The target is a fluoroacetyl-CoA-specific thioesterase-like domain-containing protein from the Terrabacteria group.

Target sequence: MTDIDGIEPGLAGSVAHTVTSDDTAIALGSGDVPVLATPRAVALVEEAACTALIGHLDPDHTTVGVHIELDHLLPTQVGGEVTAAATLEQVDGRKLTFVVSVREDGKEVARGRHRRVVVARERFAG

Starting minibinder: SKKNRKRARELAKELAGAPLSDYRAIIKKVEKLLKELGPEDEDEREMLKWMLKFMKEMIANADDPNPGLSRMVMFNLPGDTEAYWVLLGNF

Co-folded model of the target and the binder:
Amino acid sequence: MTDIDGIEPGLAGSVAHTVTSDDTAIALGSGDVPVLATPRAVALVEEAACTALIGHLDPDHTTVGVHIELDHLLPTQVGGEVTAAATLEQVDGRKLTFVVSVREDGKEVARGRHRRVVVARERFAG
Amino acid sequence: SKKNRKRARELAKELAGAPLSDYRAIIKKVEKLLKELGPEDEDEREMLKWMLKFMKEMIANADDPNPGLSRMVMFNLPGDTEAYWVLLGNF
């Protein structure tokens, strides 16, 4: 039995998040505007990808992110509700490639790709 | 190999801190390392290919490098504790 049994293209996860003042470019230091920071949107799509994998990894394995490319297209104000989504598009051995997006009220406010690699948890013991 | 892993990591770090005007020089270093990799360096090869694709895209689109508000790109090797980030834009 391999560490990727049950991981097939089409697995999906999502994370809903209401933007707070702690999530802004000002707060994270990525800019000087009081709207959703690009680094926060990146964190949300990474979380969505991890959510897609819940229940599909054997307990002694995890994944690590090795690539993200995210285009941040539209601003979201504090108080705005966004949904980050990740859908597994390709499995290549232990390498998992996701298509990711962030949406607000049906509009795509960010989009991109994210790659994760399945690794043994013991690589981080210590 | 440990040597090639370190070399790949240093190039990712260099890219993360570099202005667009340095990208052509970094591309040459990445292309050189790619030619020197062995079969055991597959993780390094993949990261370097993503780095190369990104830098070439940014040079090709130098007049309008952001498709919107900003773009963020991350490169990492499996098992490393430090990732390297490029943020284009002020968001």

Every structure and every shift in binding described here is a computational prediction, not a measurement.

## Trial 1: Positions 75 and 78

What do p.Phe75His and p.Pro78Tyr do to the starting binder, our first baseline?

Result: The predicted effect is strongly negative. In the baseline, Phe75 rests against target His67, and Pro78 against target Val66 and Val117. The variant cannot be placed reliably on the target, so its contacts are unknown and neither change can be singled out.

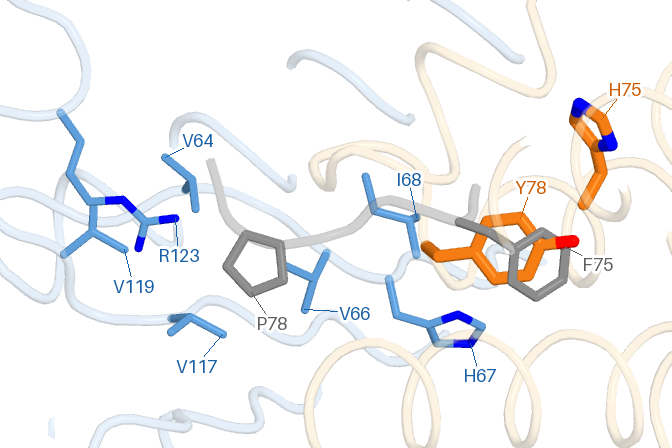
The p.Phe75His and p.Pro78Tyr variant laid onto the baseline pose near target Val66, His67 and Val117, with old side chains gray, new ones orange and target residues blue. Only one of the repeated predictions is pictured each time, with dashes for its possible hydrogen bonds; the discussion ignores those that don't recur across predictions.

## Trial 2: Positions 68 and 76

How does the binder fare with p.Gly68Pro and p.Asn76Ala?

Result: It is predicted to bind better and becomes the baseline. Binder Gly68 only grazes target His72 and Leu73, whereas proline sits against target Asp71. On the binder's first strand, Ala76 gives up asparagine's hydrogen bond to target Gly65 but keeps the backbone pairing with target Val66. Proline may help by stiffening its loop, though the two changes are not separated here.

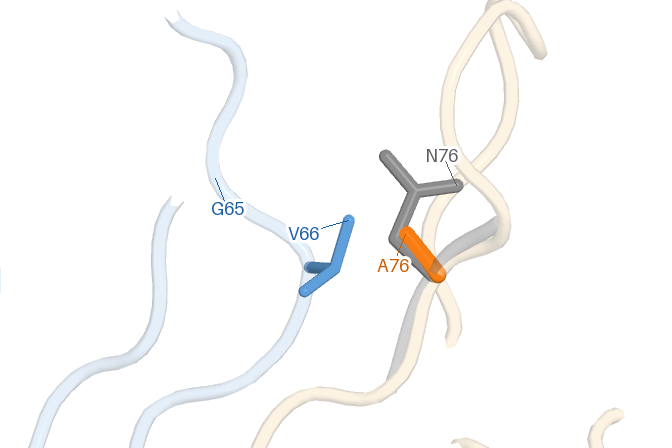
The p.Asn76Ala change beside target Gly65 and Val66.

## Trial 3: Positions 74 and 78

What happens with two new phenylalanines, p.Met74Phe and p.Pro78Phe?

Result: Predicted binding is far worse. Binder Met74 lies along target Val66, His67 and Ile68, and binder Pro78 meets target Val66 and Val117. The rigid rings may be too bulky for these sites, but no dependable bound arrangement emerges to confirm it.

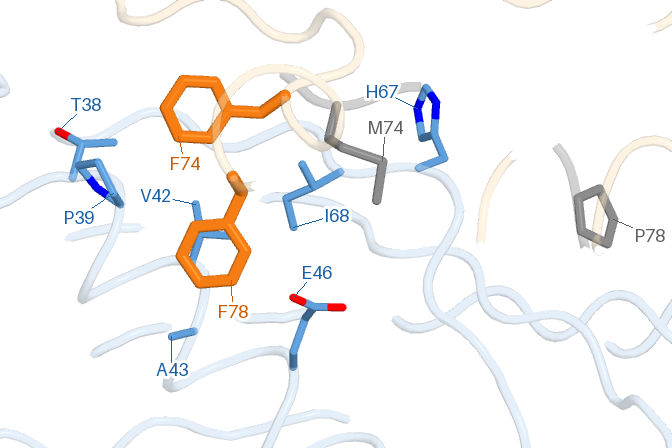
The p.Met74Phe and p.Pro78Phe changes, with target Thr38, Pro39, Val42, His67 and Ile68.

## Trial 4: Positions 78 and 80

How do the loop changes p.Pro78Gln and p.Asp80Trp play out?

Result: Their predicted effect is heavily negative. In the baseline, Asp80 has no lasting contact with the target, while Pro78 touches target Val66 and Val117. The variant's placement is uncertain, as with every replacement of Pro78. That suggests the proline matters, although it is never changed alone.

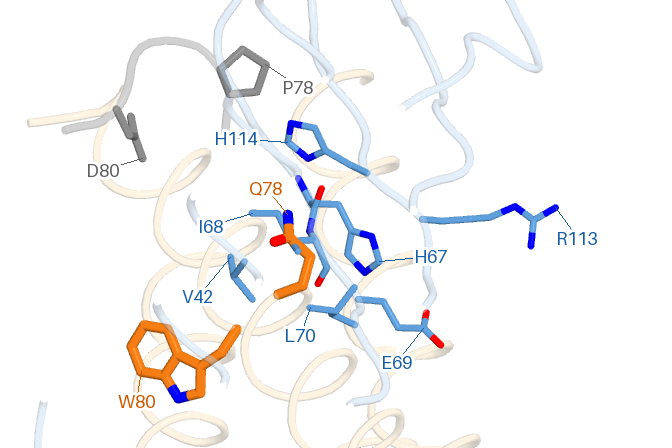
The p.Pro78Gln and p.Asp80Trp variant laid onto the baseline pose, with target His67, Ile68, Glu69 and Leu70.

## Trial 5: Positions 53 and 71

What follows from removing two positive charges with p.Lys53Asn and p.Arg71Tyr?

Result: The variant is predicted to bind much worse. Binder Arg71 forms salt bridges with target Glu69 and Asp71; tyrosine still touches Asp71 but makes neither bridge. Binder position 53 loses only a faint contact with target Glu69, so the lost charge pairing at 71 is the likelier cause.

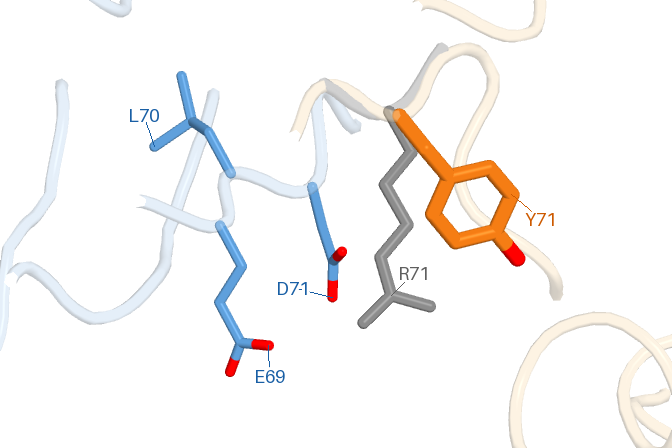
The p.Arg71Tyr change opposite target Glu69, Leu70 and Asp71.

## Trial 6: Position 72

What does p.Met72Tyr do on the binder's first strand?

Result: The predicted effect is about neutral, and methionine stays. Binder Met72 nestles against target Thr38, Pro39 and Val42. Tyrosine retains only Val42 of these, while binder Trp85 loses touch with that valine. The backbone hydrogen bonding to target Leu70 survives, which may explain the tolerance.

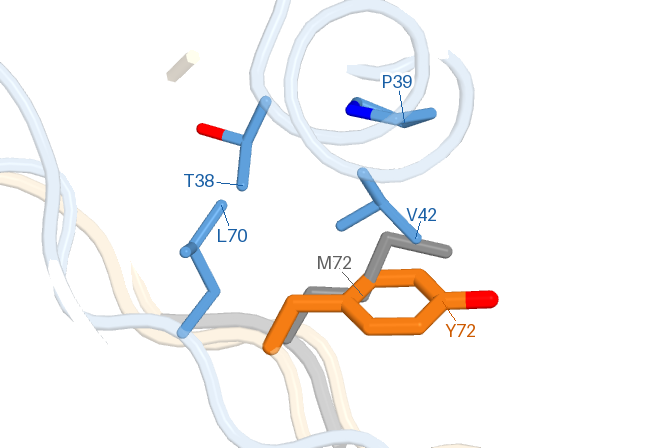
The p.Met72Tyr change among target Thr38, Pro39, Val42 and Leu70.

## Trial 7: Positions 74 and 75

How do the neighboring changes p.Met74Trp and p.Phe75Leu compare with the baseline?

Result: Binding is predicted to be far worse. Binder Trp74 keeps methionine's partners and adds target Gly65, and binder Leu75 still meets target His67. Elsewhere, however, binder Met72 parts from target Thr38, and binder Trp85 from target Val42. The large indole may be accommodated at the expense of the surrounding fit.

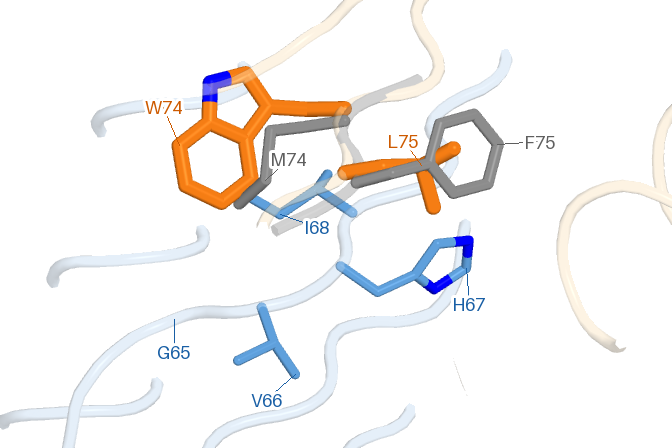
The p.Met74Trp and p.Phe75Leu changes along target Gly65 to Ile68.

## Trial 8: Position 46

What comes of shortening an acidic side chain with p.Glu46Asp?

Result: The predicted effect is positive, and the change joins the baseline. From the binder's third helix, Glu46 forms salt bridges with target Lys95 and Arg115. Aspartate still complements this basic patch but bridges only to Lys95, so the contacts do not explain the gain.

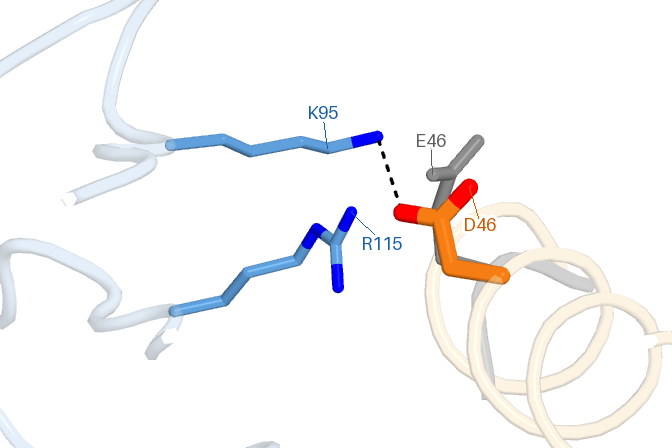
The p.Glu46Asp change near target Lys95 and Arg115.

## Trial 9: Positions 76 and 77

Where do p.Ala76Ser and p.Leu77Arg take the design?

Result: It is predicted to bind worse. Binder Ser76 contacts and pairs with target Val66 just as alanine does, and binder Arg77, like leucine, only skims that valine. Both new residues are more polar, but the contacts reveal no cause for the decline.

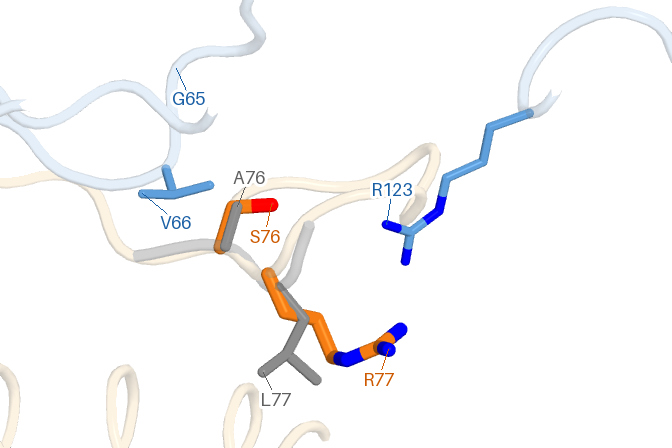
The p.Ala76Ser and p.Leu77Arg changes, with target Gly65, Val66 and Arg123.

## Trial 10: Positions 68 and 74

What is the effect of combining p.Pro68Leu with p.Met74Gln?

Result: The prediction is sharply negative. Binder Leu68 keeps target Asp71 and also reaches target Leu73. Binder Gln74 preserves backbone pairing with target Ile68 but loses methionine's close fit against target Val66, His67 and Ile68. A polar amide probably suits this largely nonpolar patch poorly, though losing proline may contribute too.

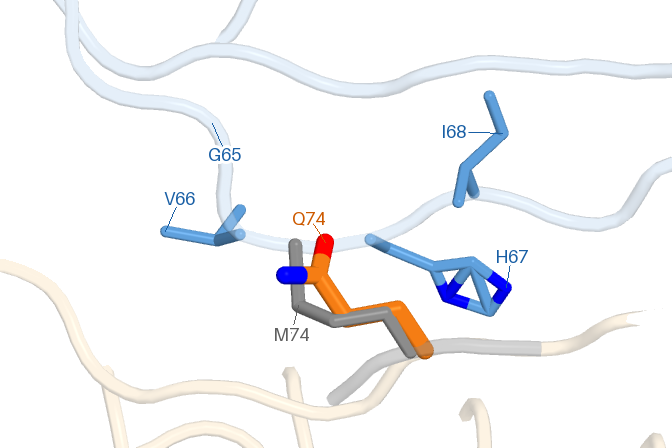
The p.Met74Gln change beside target Gly65 to Ile68.

## Trial 11: Position 50

What if p.Trp50Asp swaps an aromatic ring for an acid?

Result: Predicted binding is essentially unchanged, and the baseline keeps tryptophan. On the binder's third helix, Trp50 leans on target Val66, His67 and Arg115. Aspartate holds on to His67 and forms a salt bridge with Arg115, perhaps making up for the lost surface contact.

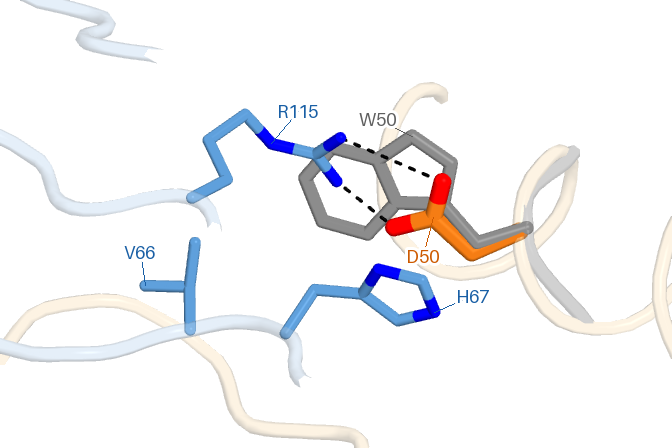
The p.Trp50Asp change facing target Val66, His67 and Arg115.

## Trial 12: Position 68

How does p.Pro68His do on its own?

Result: The predicted effect is negative. Histidine keeps proline's contact with target Asp71 and adds target Leu73, as leucine does in trial 10. Proline's backbone restraint may be worth more than that extra contact. Binder Arg5 also comes near target Arg123, a possible source of repulsion.

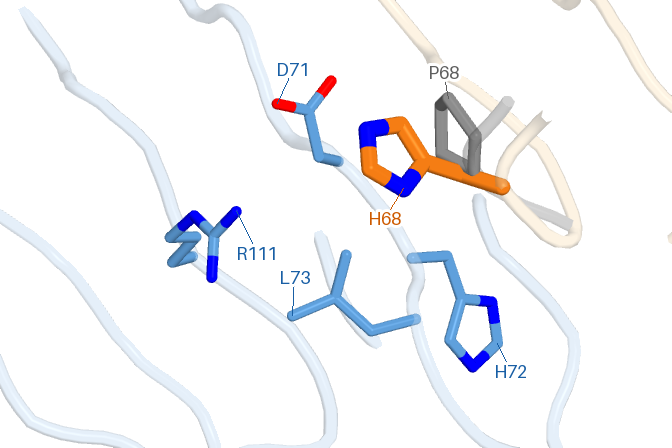
The p.Pro68His change near target Asp71, His72 and Leu73.

## Trial 13: Positions 87 and 91

What do p.Leu87His and p.Phe91Met bring to the binder's C-terminal end?

Result: The pair is predicted to bind better and is carried forward. Binder His87 stays against target Ser30 but drops leucine's contact with target Thr38. Binder Met91 loses target Val33 while retaining target Val35, His72 and Pro75, plus backbone hydrogen bonds to Ser30 and Thr38. With no new partners, the gain has no clear explanation, and neither change can take sole credit.

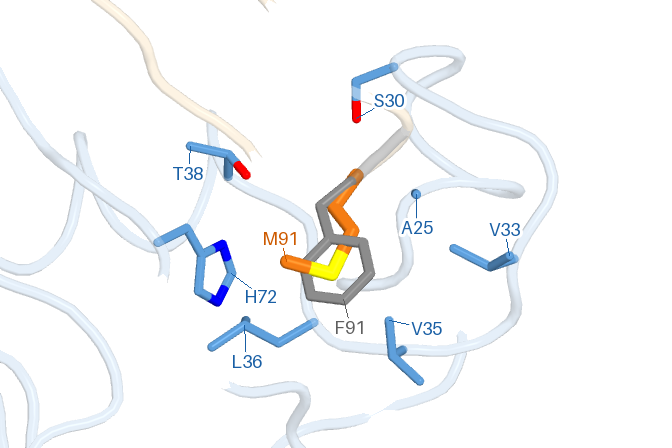
The p.Phe91Met change among target Ser30, Val33, Val35, Thr38 and His72.

## Trial 14: Positions 75 and 85

What happens when p.Phe75Asn and p.Trp85Met replace two aromatic residues?

Result: The predicted effect is large and negative. Binder Asn75 hydrogen bonds to target His67 where phenylalanine lay against it, and binder Met85 loses tryptophan's contact with target Val42. Binder Met74 and Ala76 also shed contacts, suggesting that one or both rings help seat the first strand.

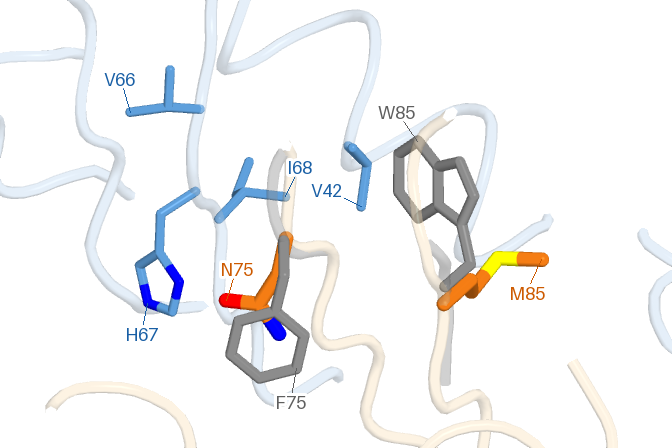
The p.Phe75Asn and p.Trp85Met changes, with target Val42, Val66, His67 and Ile68.

## Trial 15: Positions 72 and 91

How does the interface respond to p.Met72Trp and p.Met91Ala?

Result: This variant is predicted to bind worse. Binder Trp72 keeps target Thr38 and Pro39 but not Val42. Binder Ala91 no longer reaches target Val35, His72 or Pro75. Backbone hydrogen bonds persist at both positions, so reduced side-chain contact is a plausible cause.

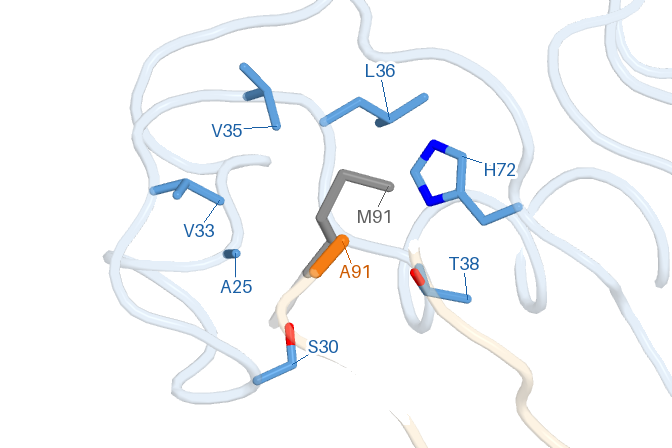
The p.Met91Ala change near target Ser30, Val35, Thr38 and His72.

## Trial 16: Positions 42 and 90

What do p.Glu42Arg and p.Asn90Ser do together?

Result: The predicted effect is roughly neutral, so the baseline stands. Binder Arg42 loses glutamate's salt bridge to target Lys95, and binder Ser90 loses asparagine's hydrogen bonds to target Asp32. Those links may contribute little, or be offset by new contacts from binder Ser70 to target Thr38 and binder His87 to target Pro39.

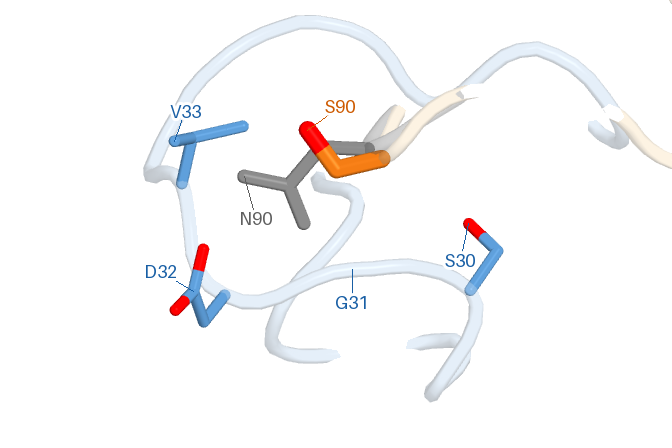
The p.Asn90Ser change beside target Ser30 to Val33.

## The best design

The baseline from trial 13 is the best overall and is predicted to bind far better than the start. It carries p.Glu46Asp, p.Gly68Pro, p.Asn76Ala, p.Leu87His and p.Phe91Met.

Final sequence: SKKNRKRARELAKELAGAPLSDYRAIIKKVEKLLKELGPEDEDERDMLKWMLKFMKEMIANADDPNPPLSRMVMFALPGDTEAYWVHLGNM

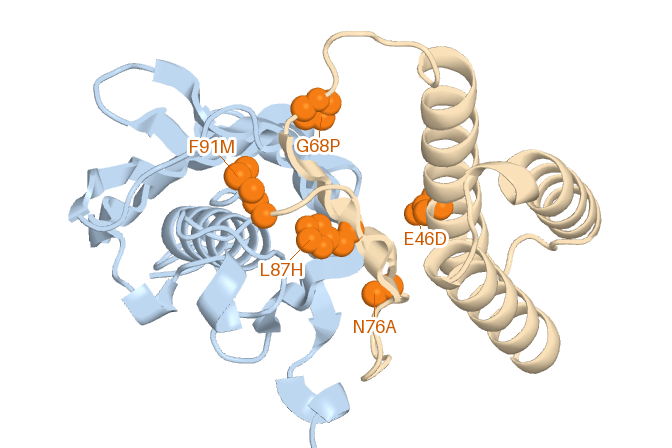
The whole final complex, with the target pale blue, the binder pale orange and side chains that differ from the start as orange spheres.

## What this target wants

The predictions favor a binder strand, residues 69 to 76, whose backbone pairs with target Val66, Ile68, Leu70 and His72. Along it, they favor a positive charge at 71 facing target Glu69 and Asp71, flexible, nonpolar methionine at 74, phenylalanine at 75 and alanine at 76. Binder position 72 accepts methionine or tyrosine.

Around that strand, the preferred binder has prolines at 68 and 78, tryptophan at 85 against target Val42, aspartate at 46 facing target Lys95, and histidine at 87 together with methionine at 91. Binder positions 42, 50 and 90 appear more forgiving.

Since most changes come in pairs, many individual preferences remain inferences. Still, the predictions argue against removing the binder's charge at 71, putting a ring or a polar amide at 74, stripping the rings from 75 and 85, or replacing either proline flanking the strand.